Interviewer: The target is a DUF600 domain-containing protein from Pseudomonadota, possibly just one domain of it: MTPEIEALYPEIGQELLNALPSDFRQAWATAELLDDVSGTEVFYQTQQNEYFHIYDGLDDLDDLIFNLREQFKSLKQDVWSTITVWLNEEGRFSIDFGYEDVSDLGTAGARRKDWIKKNIGEHAKINYE

The starting design is a 93-residue minibinder: GFDEVLREVNELEEMAKRGGIVPNEKSNRSVEAQLKLFLNIIKEIKNTIRDYEEGEISEARAKAFMKMSLKIALKFGISEEVRQQIFKIMSLL

Predicted complex (target, then binder):
Amino acid sequence: MTPEIEALYPEIGQELLNALPSDFRQAWATAELLDDVSGTEVFYQTQQNEYFHIYDGLDDLDDLIFNLREQFKSLKQDVWSTITVWLNEEGRFSIDFGYEDVSDLGTAGARRKDWIKKNIGEHAKINYE
Amino acid sequence: GFDEVLREVNELEEMAKRGGIVPNEKSNRSVEAQLKLFLNIIKEIKNTIRDYEEGEISEARAKAFMKMSLKIALKFGISEEVRQQIFKIMSLL
């Protein structure tokens, strides 16, 4: 673990926190990355157990995640294609990396559906706005 | 519905095929390879419209997914003409 990577984790956590309302219970930032493109989106749960989706206003978070992957590439380590950053109201957070092939951008919606089922639950009603 | 959006997405597709994808210095992909990925984004947008028309997803979810797809498309090596078409489609959503 390099100082550059160690510094990025709290910056990513802070940018995710900056996107959230004060009454959030937990949140996820999820991204799929190729060498030349990335897509980042956020889901969060409120204290009222409602779920929301954020796709806009995430450029800084997306840039930090892309830079994190560039740091892994510079270390010649196996380079992840997906990331999930989880954060809760108590300040606990975790990062989970995936290595699946995300190059078929025409199936991104199906992968998002699977991600929601795994991480949030297939029965969650998510408000998109 | 999304009839106007679909018409403009079809125009976007034709623009991309007719030289609207240009070299991207940040990518080691050929223009041909970039075009294939871009056309897959178009396919995803059309699938989203179909899912809405079939009652599988709400209008709000369809708009969010399409806006997300279009934001990714803006990261490709694209001509100014294609870029403006993407913004036009986003304005309809």

What does the site look like?

Designer: It spans the target's strands around V37, E41 and H53, acidic residues such as D36 and D62, the loop containing L105, and Y128 near the C-terminus. The binder meets it mainly with helices 2 and 3. Nothing here is measured: structures and effects on binding are all model predictions.

Interviewer: With that design as the baseline, what do the binder substitutions E44→N and F76→Q do?

Designer: Together they are predicted to destabilize the complex severely. In helix 2, N44 keeps glutamate's hydrogen bond to the target's G109 backbone. But loop residue F76 packs against the target's V37 and L105, whereas Q76 only grazes D36 and V37. Binder K67 and K75 also lose hydrogen bonds. Lost hydrophobic packing is a plausible cause, though neither substitution is isolated.

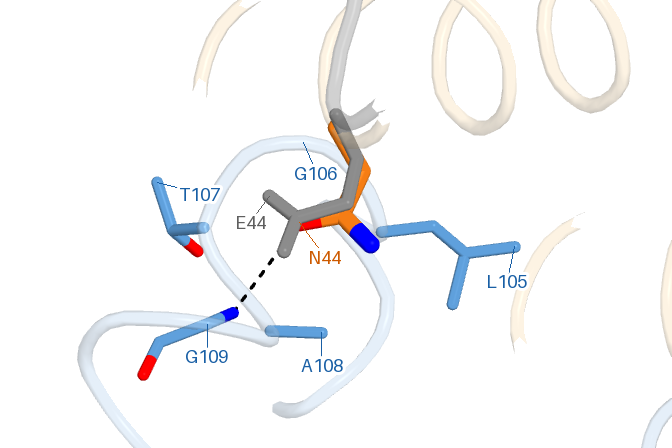
E44→N near target residues L105 to G109, with the old side chain gray, the new one orange and the target's residues blue. Dashes in these pictures mark polar contacts in a single prediction; the discussion ignores those that don't recur across predictions.

Interviewer: What about R29→S with A64→S?

Designer: Computed binding goes down. In a binder loop, position 29 trades its salt bridge with the target's D36 for a hydrogen bond. In helix 3, S64 stays against the target's Y128 and hydrogen-bonds to H53, while binder K67 and K75 each lose a hydrogen bond. The new polar contacts apparently don't compensate.

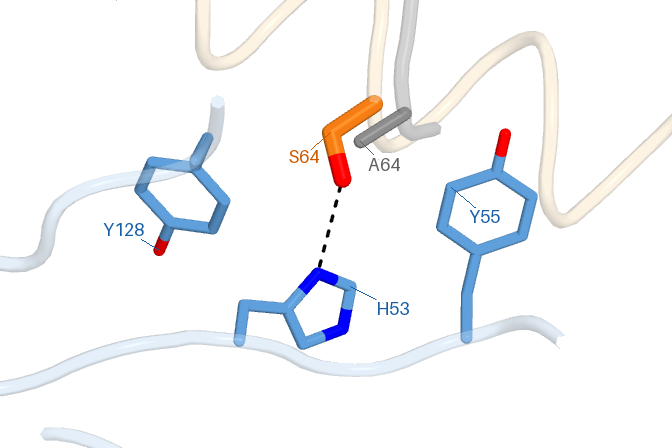
A64→S beside the target's H53, Y55 and Y128.

Interviewer: And A64→V with I72→L, both in helix 3?

Designer: The calculation favors this mutant, and it becomes the baseline. V64 packs on the target's Y55 as well as Y128. Position 72 shifts from the target's G39 to V37 and L105, and binder M68 gains contact with R112. Better hydrophobic fit from the pair probably outweighs the hydrogen bonds that binder K67 and K75 again lose.

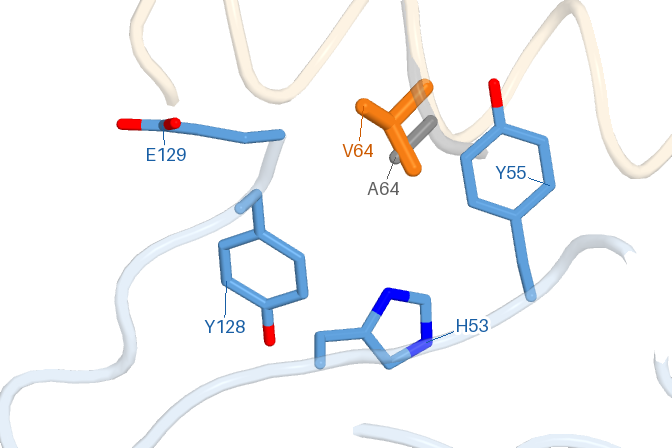
A64→V among the target's H53, Y55, Y128 and E129.

Interviewer: What happens with R29→F alone?

Designer: It is predicted to destabilize the complex. The ring lies against the target's L34, D35 and D36, but the salt bridge to D36 disappears. This acidic loop seems to suit a polar partner better than an aromatic one.

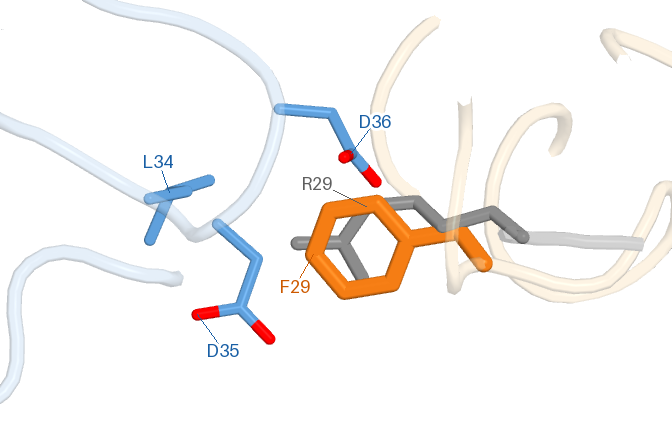
R29→F beside the target's L34, D35 and D36.

Interviewer: How does E44→T with F65→D fare?

Designer: Computed binding falls steeply. T44 hydrogen-bonds to the target's L105 backbone, giving up glutamate's contacts with G106, A108 and G109. In helix 3, D65 forms a salt bridge with the target's R112 but loses phenylalanine's packing on R112 and Y128. Either loss could matter, and the new charge pair doesn't rescue the mutant.

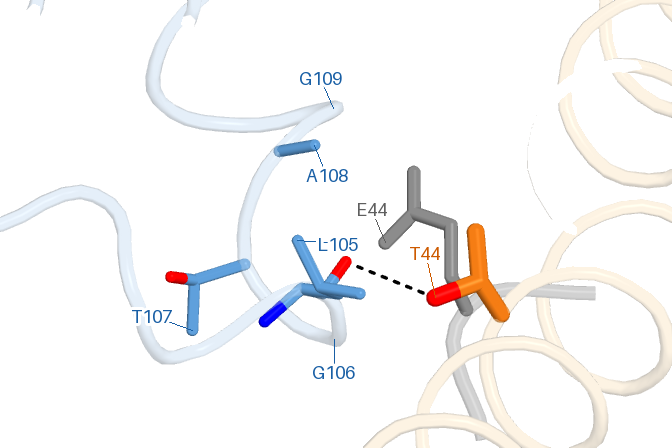
E44→T alongside target residues L105 to G109.

Interviewer: Take R29→N with M68→I.

Designer: Predicted binding is essentially unchanged, so the baseline stays. N29 hydrogen-bonds to the target's D36 in place of the salt bridge. In helix 3, I68 keeps methionine's packing on the target's E41 and Y55 but misses R112. In this combination, both lost contacts look dispensable.

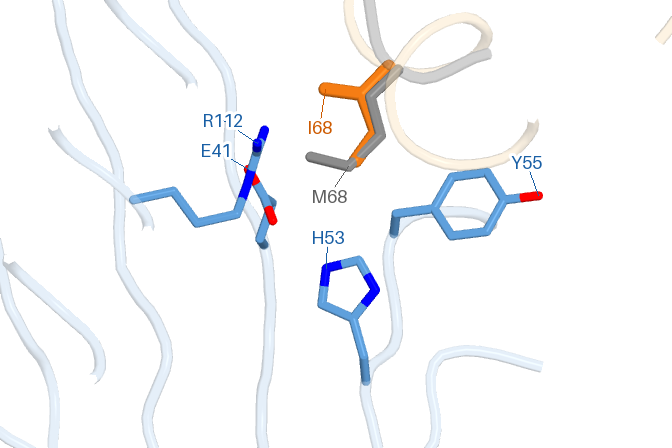
M68→I among the target's E41, H53, Y55 and R112.

Interviewer: What does K75→F do, late in helix 3?

Designer: The calculation disfavors it. Lysine forms a salt bridge with the target's D62 and a hydrogen bond to the S38 backbone. Phenylalanine packs on V37 and S38 but can make neither bond, which probably explains the drop.

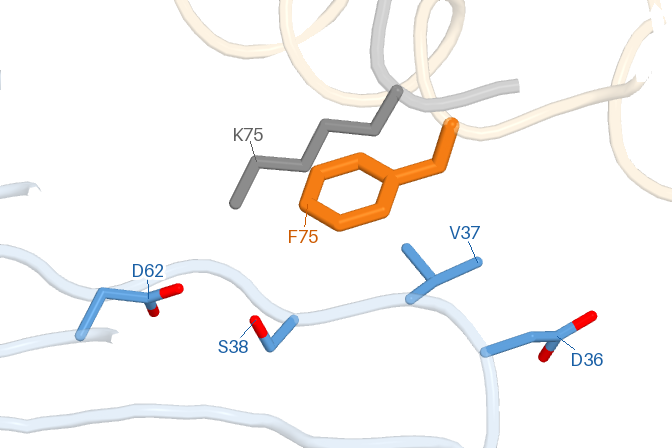
K75→F near the target's D36, V37, S38 and D62.

Interviewer: And R61→L, earlier in that helix?

Designer: Computed binding goes down. Leucine packs on the target's Y128 just as arginine does, but the binder's F65 loses its contact with that ring. The cost may be indirect; the contacts at 61 don't explain it.

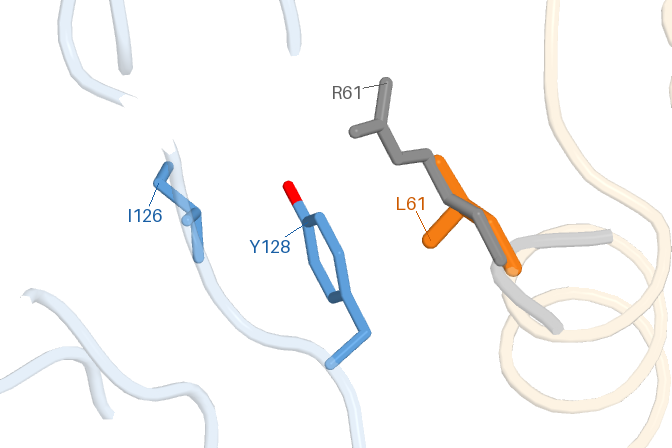
R61→L beside the target's I126 and Y128.

Interviewer: What about the binder's Q34→L with A60→K?

Designer: The pair is predicted to stabilize the complex, and both enter the baseline. In helix 2, Q34 has no steady target contact, and leucine only brushes D36. In helix 3, A60 hardly reaches the target's Y128, while the longer lysine packs on E129. A positive charge should suit that acidic end, but no salt bridge appears, and the gain belongs to the pair.

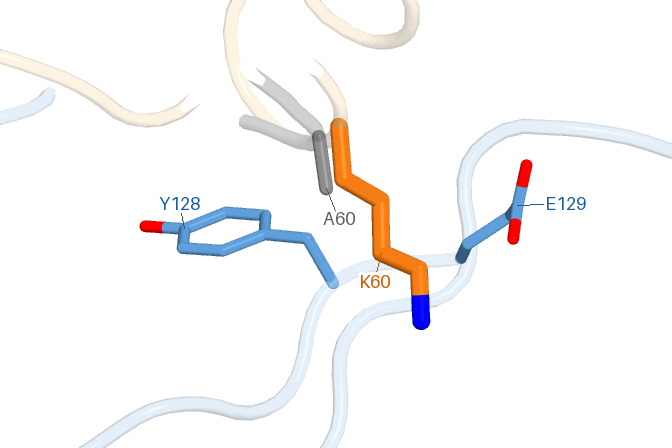
A60→K near the target's Y128 and E129.

Interviewer: Then K60→Q with L92→E?

Designer: The calculation finds little difference, and neither is kept. Q60 hydrogen-bonds to the target's E129, where lysine packs against it. Position 92, in helix 4, has no steady target contact either way. This suggests that reach matters more than charge at 60.

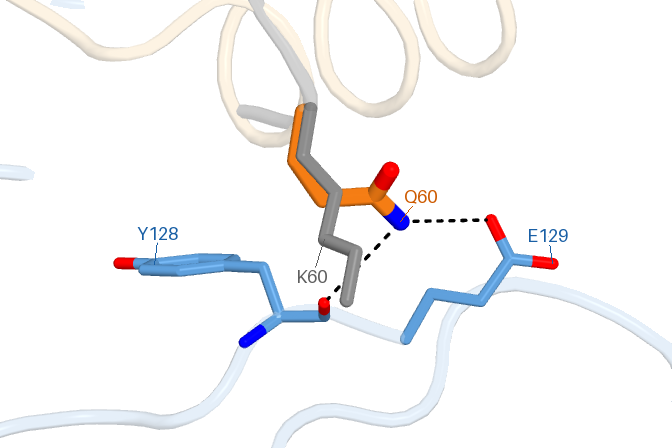
K60→Q beside the target's Y128 and E129.

Interviewer: How about S27→D with K75→L?

Designer: That mutant is strongly disfavored, and the model cannot place it on the target with confidence, so its contacts are unknown. In the baseline, loop residue S27 hydrogen-bonds to the target's D36, which an aspartate might repel. Leucine at 75 cannot make lysine's bonds to the target's S38 and D62. Both explanations are chemical inferences.

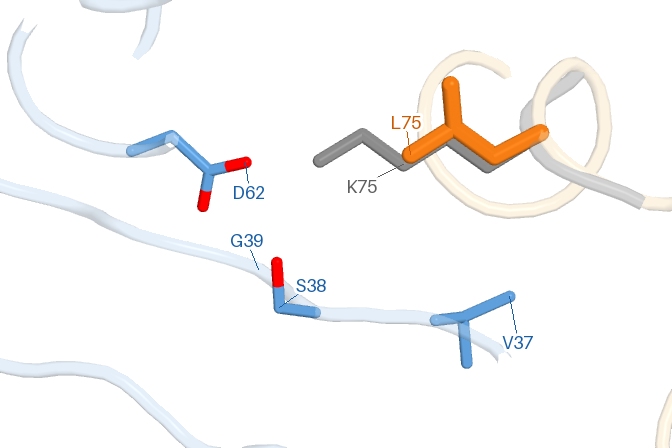
K75→L near the target's V37, S38, G39 and D62, with the mutant laid onto the earlier design's pose.

Interviewer: What comes of E44→D with K67→R?

Designer: They are predicted to destabilize the complex. The shorter D44 still touches the target's G106 but loses the hydrogen bond to the G109 backbone. In helix 3, R67 packs on the target's Y55 as lysine does. Binder S27 also loses hold of D36. Shortening 44 may contribute, though it isn't the only change.

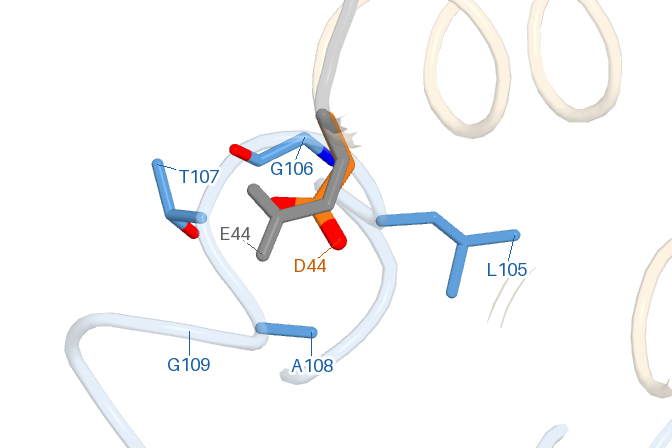
E44→D alongside target residues L105 to G109.

Interviewer: And N40→G, in helix 2?

Designer: Computed binding goes up, making this the new baseline. Asparagine packs on the target's L105; with glycine, the binder's backbone hydrogen-bonds directly to the backbone of G106. Glycine usually costs helix stability, but removing the side chain probably lets the target's loop come closer. The gain comes even though binder V64 loses a contact with E129.

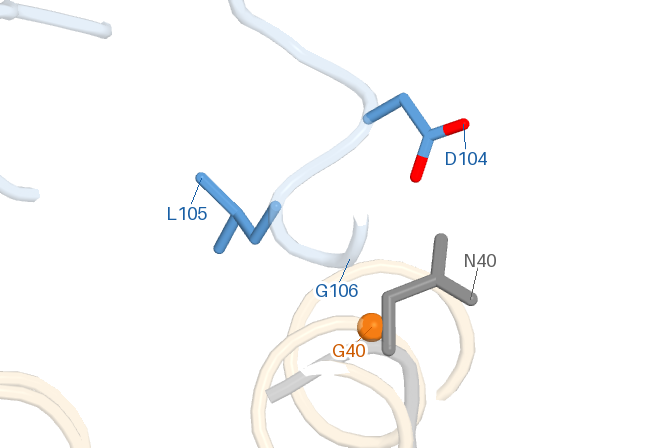
N40→G beside the target's D104, L105 and G106.

Interviewer: What does E44→N do when paired with K75→L?

Designer: The calculation disfavors it. N44 keeps only the target's G106, losing A108 and, this time, the G109 hydrogen bond. L75 skims the target's V37 and S38, without lysine's backbone hydrogen bond or D62 salt bridge. Binder K67 and L72 lose packing too, so the cost may be spread across the interface.

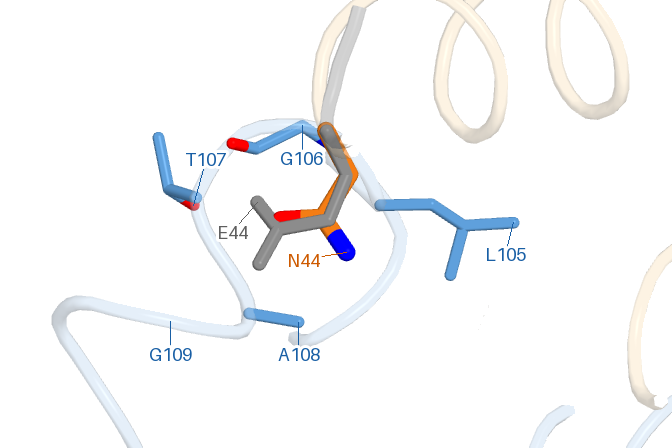
E44→N alongside target residues L105 to G109.

Interviewer: What about F65→Y?

Designer: Computed binding holds about level, and phenylalanine stays. Tyrosine preserves the packing on the target's R112 and Y128 and adds a hydrogen bond to Y128. The ring seems to do the work, perhaps because the hydroxyl merely exchanges water for another partner.

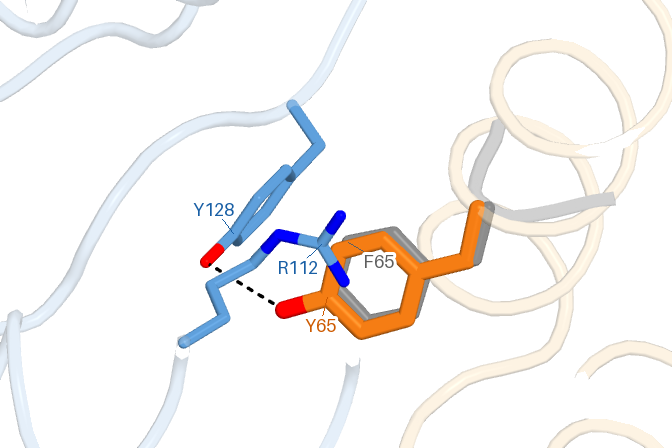
F65→Y with the target's R112 and Y128.

Interviewer: And R61→M with M68→N?

Designer: The pair is predicted to leave the complex about as stable, and isn't carried forward. M61 packs on the target's Y128, like arginine. N68 loses methionine's contacts with the target's H53 and R112, but keeps E41 and Y55 and hydrogen-bonds to E41. That bond may offset the lost packing.

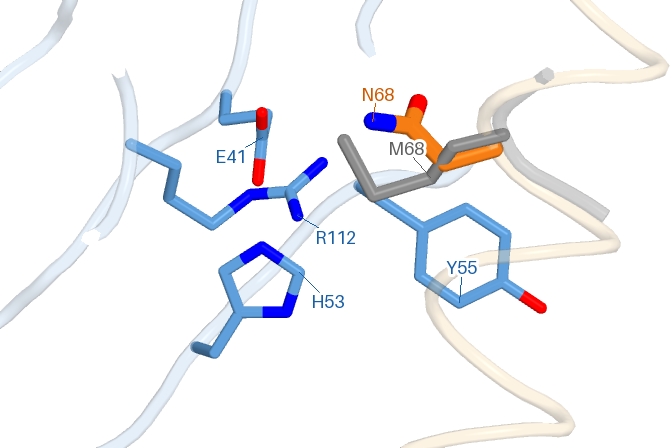
M68→N among the target's E41, H53, Y55 and R112.

Interviewer: How does R61→I fare?

Designer: It is neither favored nor disfavored, so arginine stays. Isoleucine also packs on the target's Y128. Elsewhere, binder S27 loses its hydrogen bond to D36 while binder N28 gains one through its backbone. Charge at 61 looks unnecessary, and why leucine fares worse remains unclear.

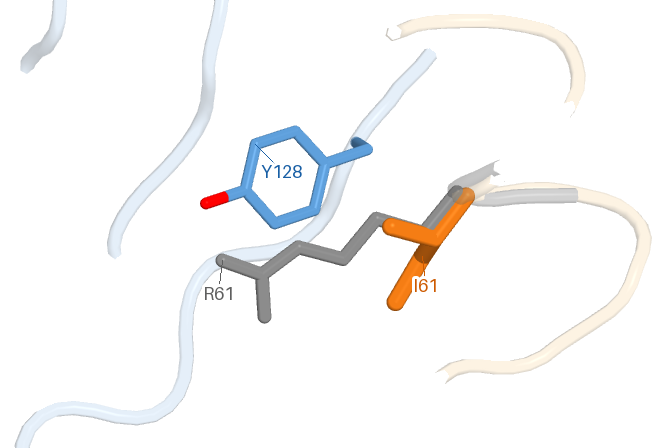
R61→I beside the target's Y128.

Interviewer: Which design comes out best overall?

Designer: The one carrying Q34→L, N40→G, A60→K, A64→V and I72→L. Its computed binding is far above the start's, and its interface is predicted with confidence: GFDEVLREVNELEEMAKRGGIVPNEKSNRSVEALLKLFLGIIKEIKNTIRDYEEGEISEKRAKVFMKMSLKLALKFGISEEVRQQIFKIMSLL

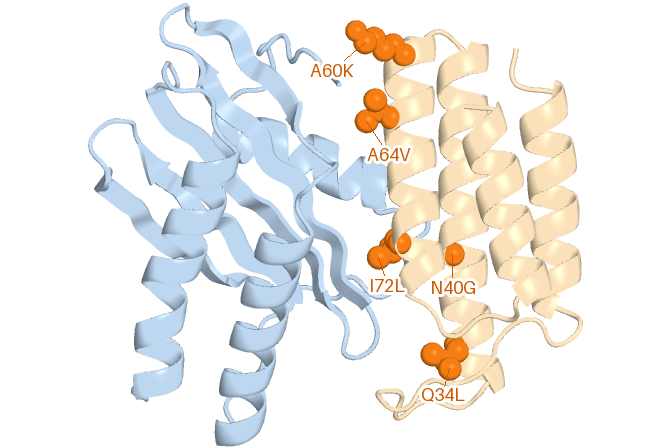
The whole final complex, with the target pale blue, the binder pale orange and the side chains that differ from the start as orange spheres.

Interviewer: So what does this target want from a binder?

Designer: The predictions favor hydrophobic packing bordered by well-placed polar groups. On the binder, that means V64 against the target's Y55 and Y128, an aromatic ring at 65 against R112 and Y128, and L72 and F76 against V37. Binder L37 and I41 cover the target's L105, though neither is varied here. V64 and L72 are favored as a pair, as are binder L34 and K60.

Along the target's G106 to G109, the predictions favor glycine at binder position 40 and glutamate at 44. Every mutant that shortens 44 is disfavored, though each carries another substitution. The binder's K75 suits the target's D62 and S38 backbone, while polar residues at 27 and 29 suit D36. Binder positions 60, 61 and 68 allow some variety, though leucine at 61 is disfavored.

The calculation argues against phenylalanine at 29 and hydrophobic replacements for K75. Less directly, from paired substitutions, it warns against aspartate at 27 and against trading the rings at 65 and 76 for polar side chains.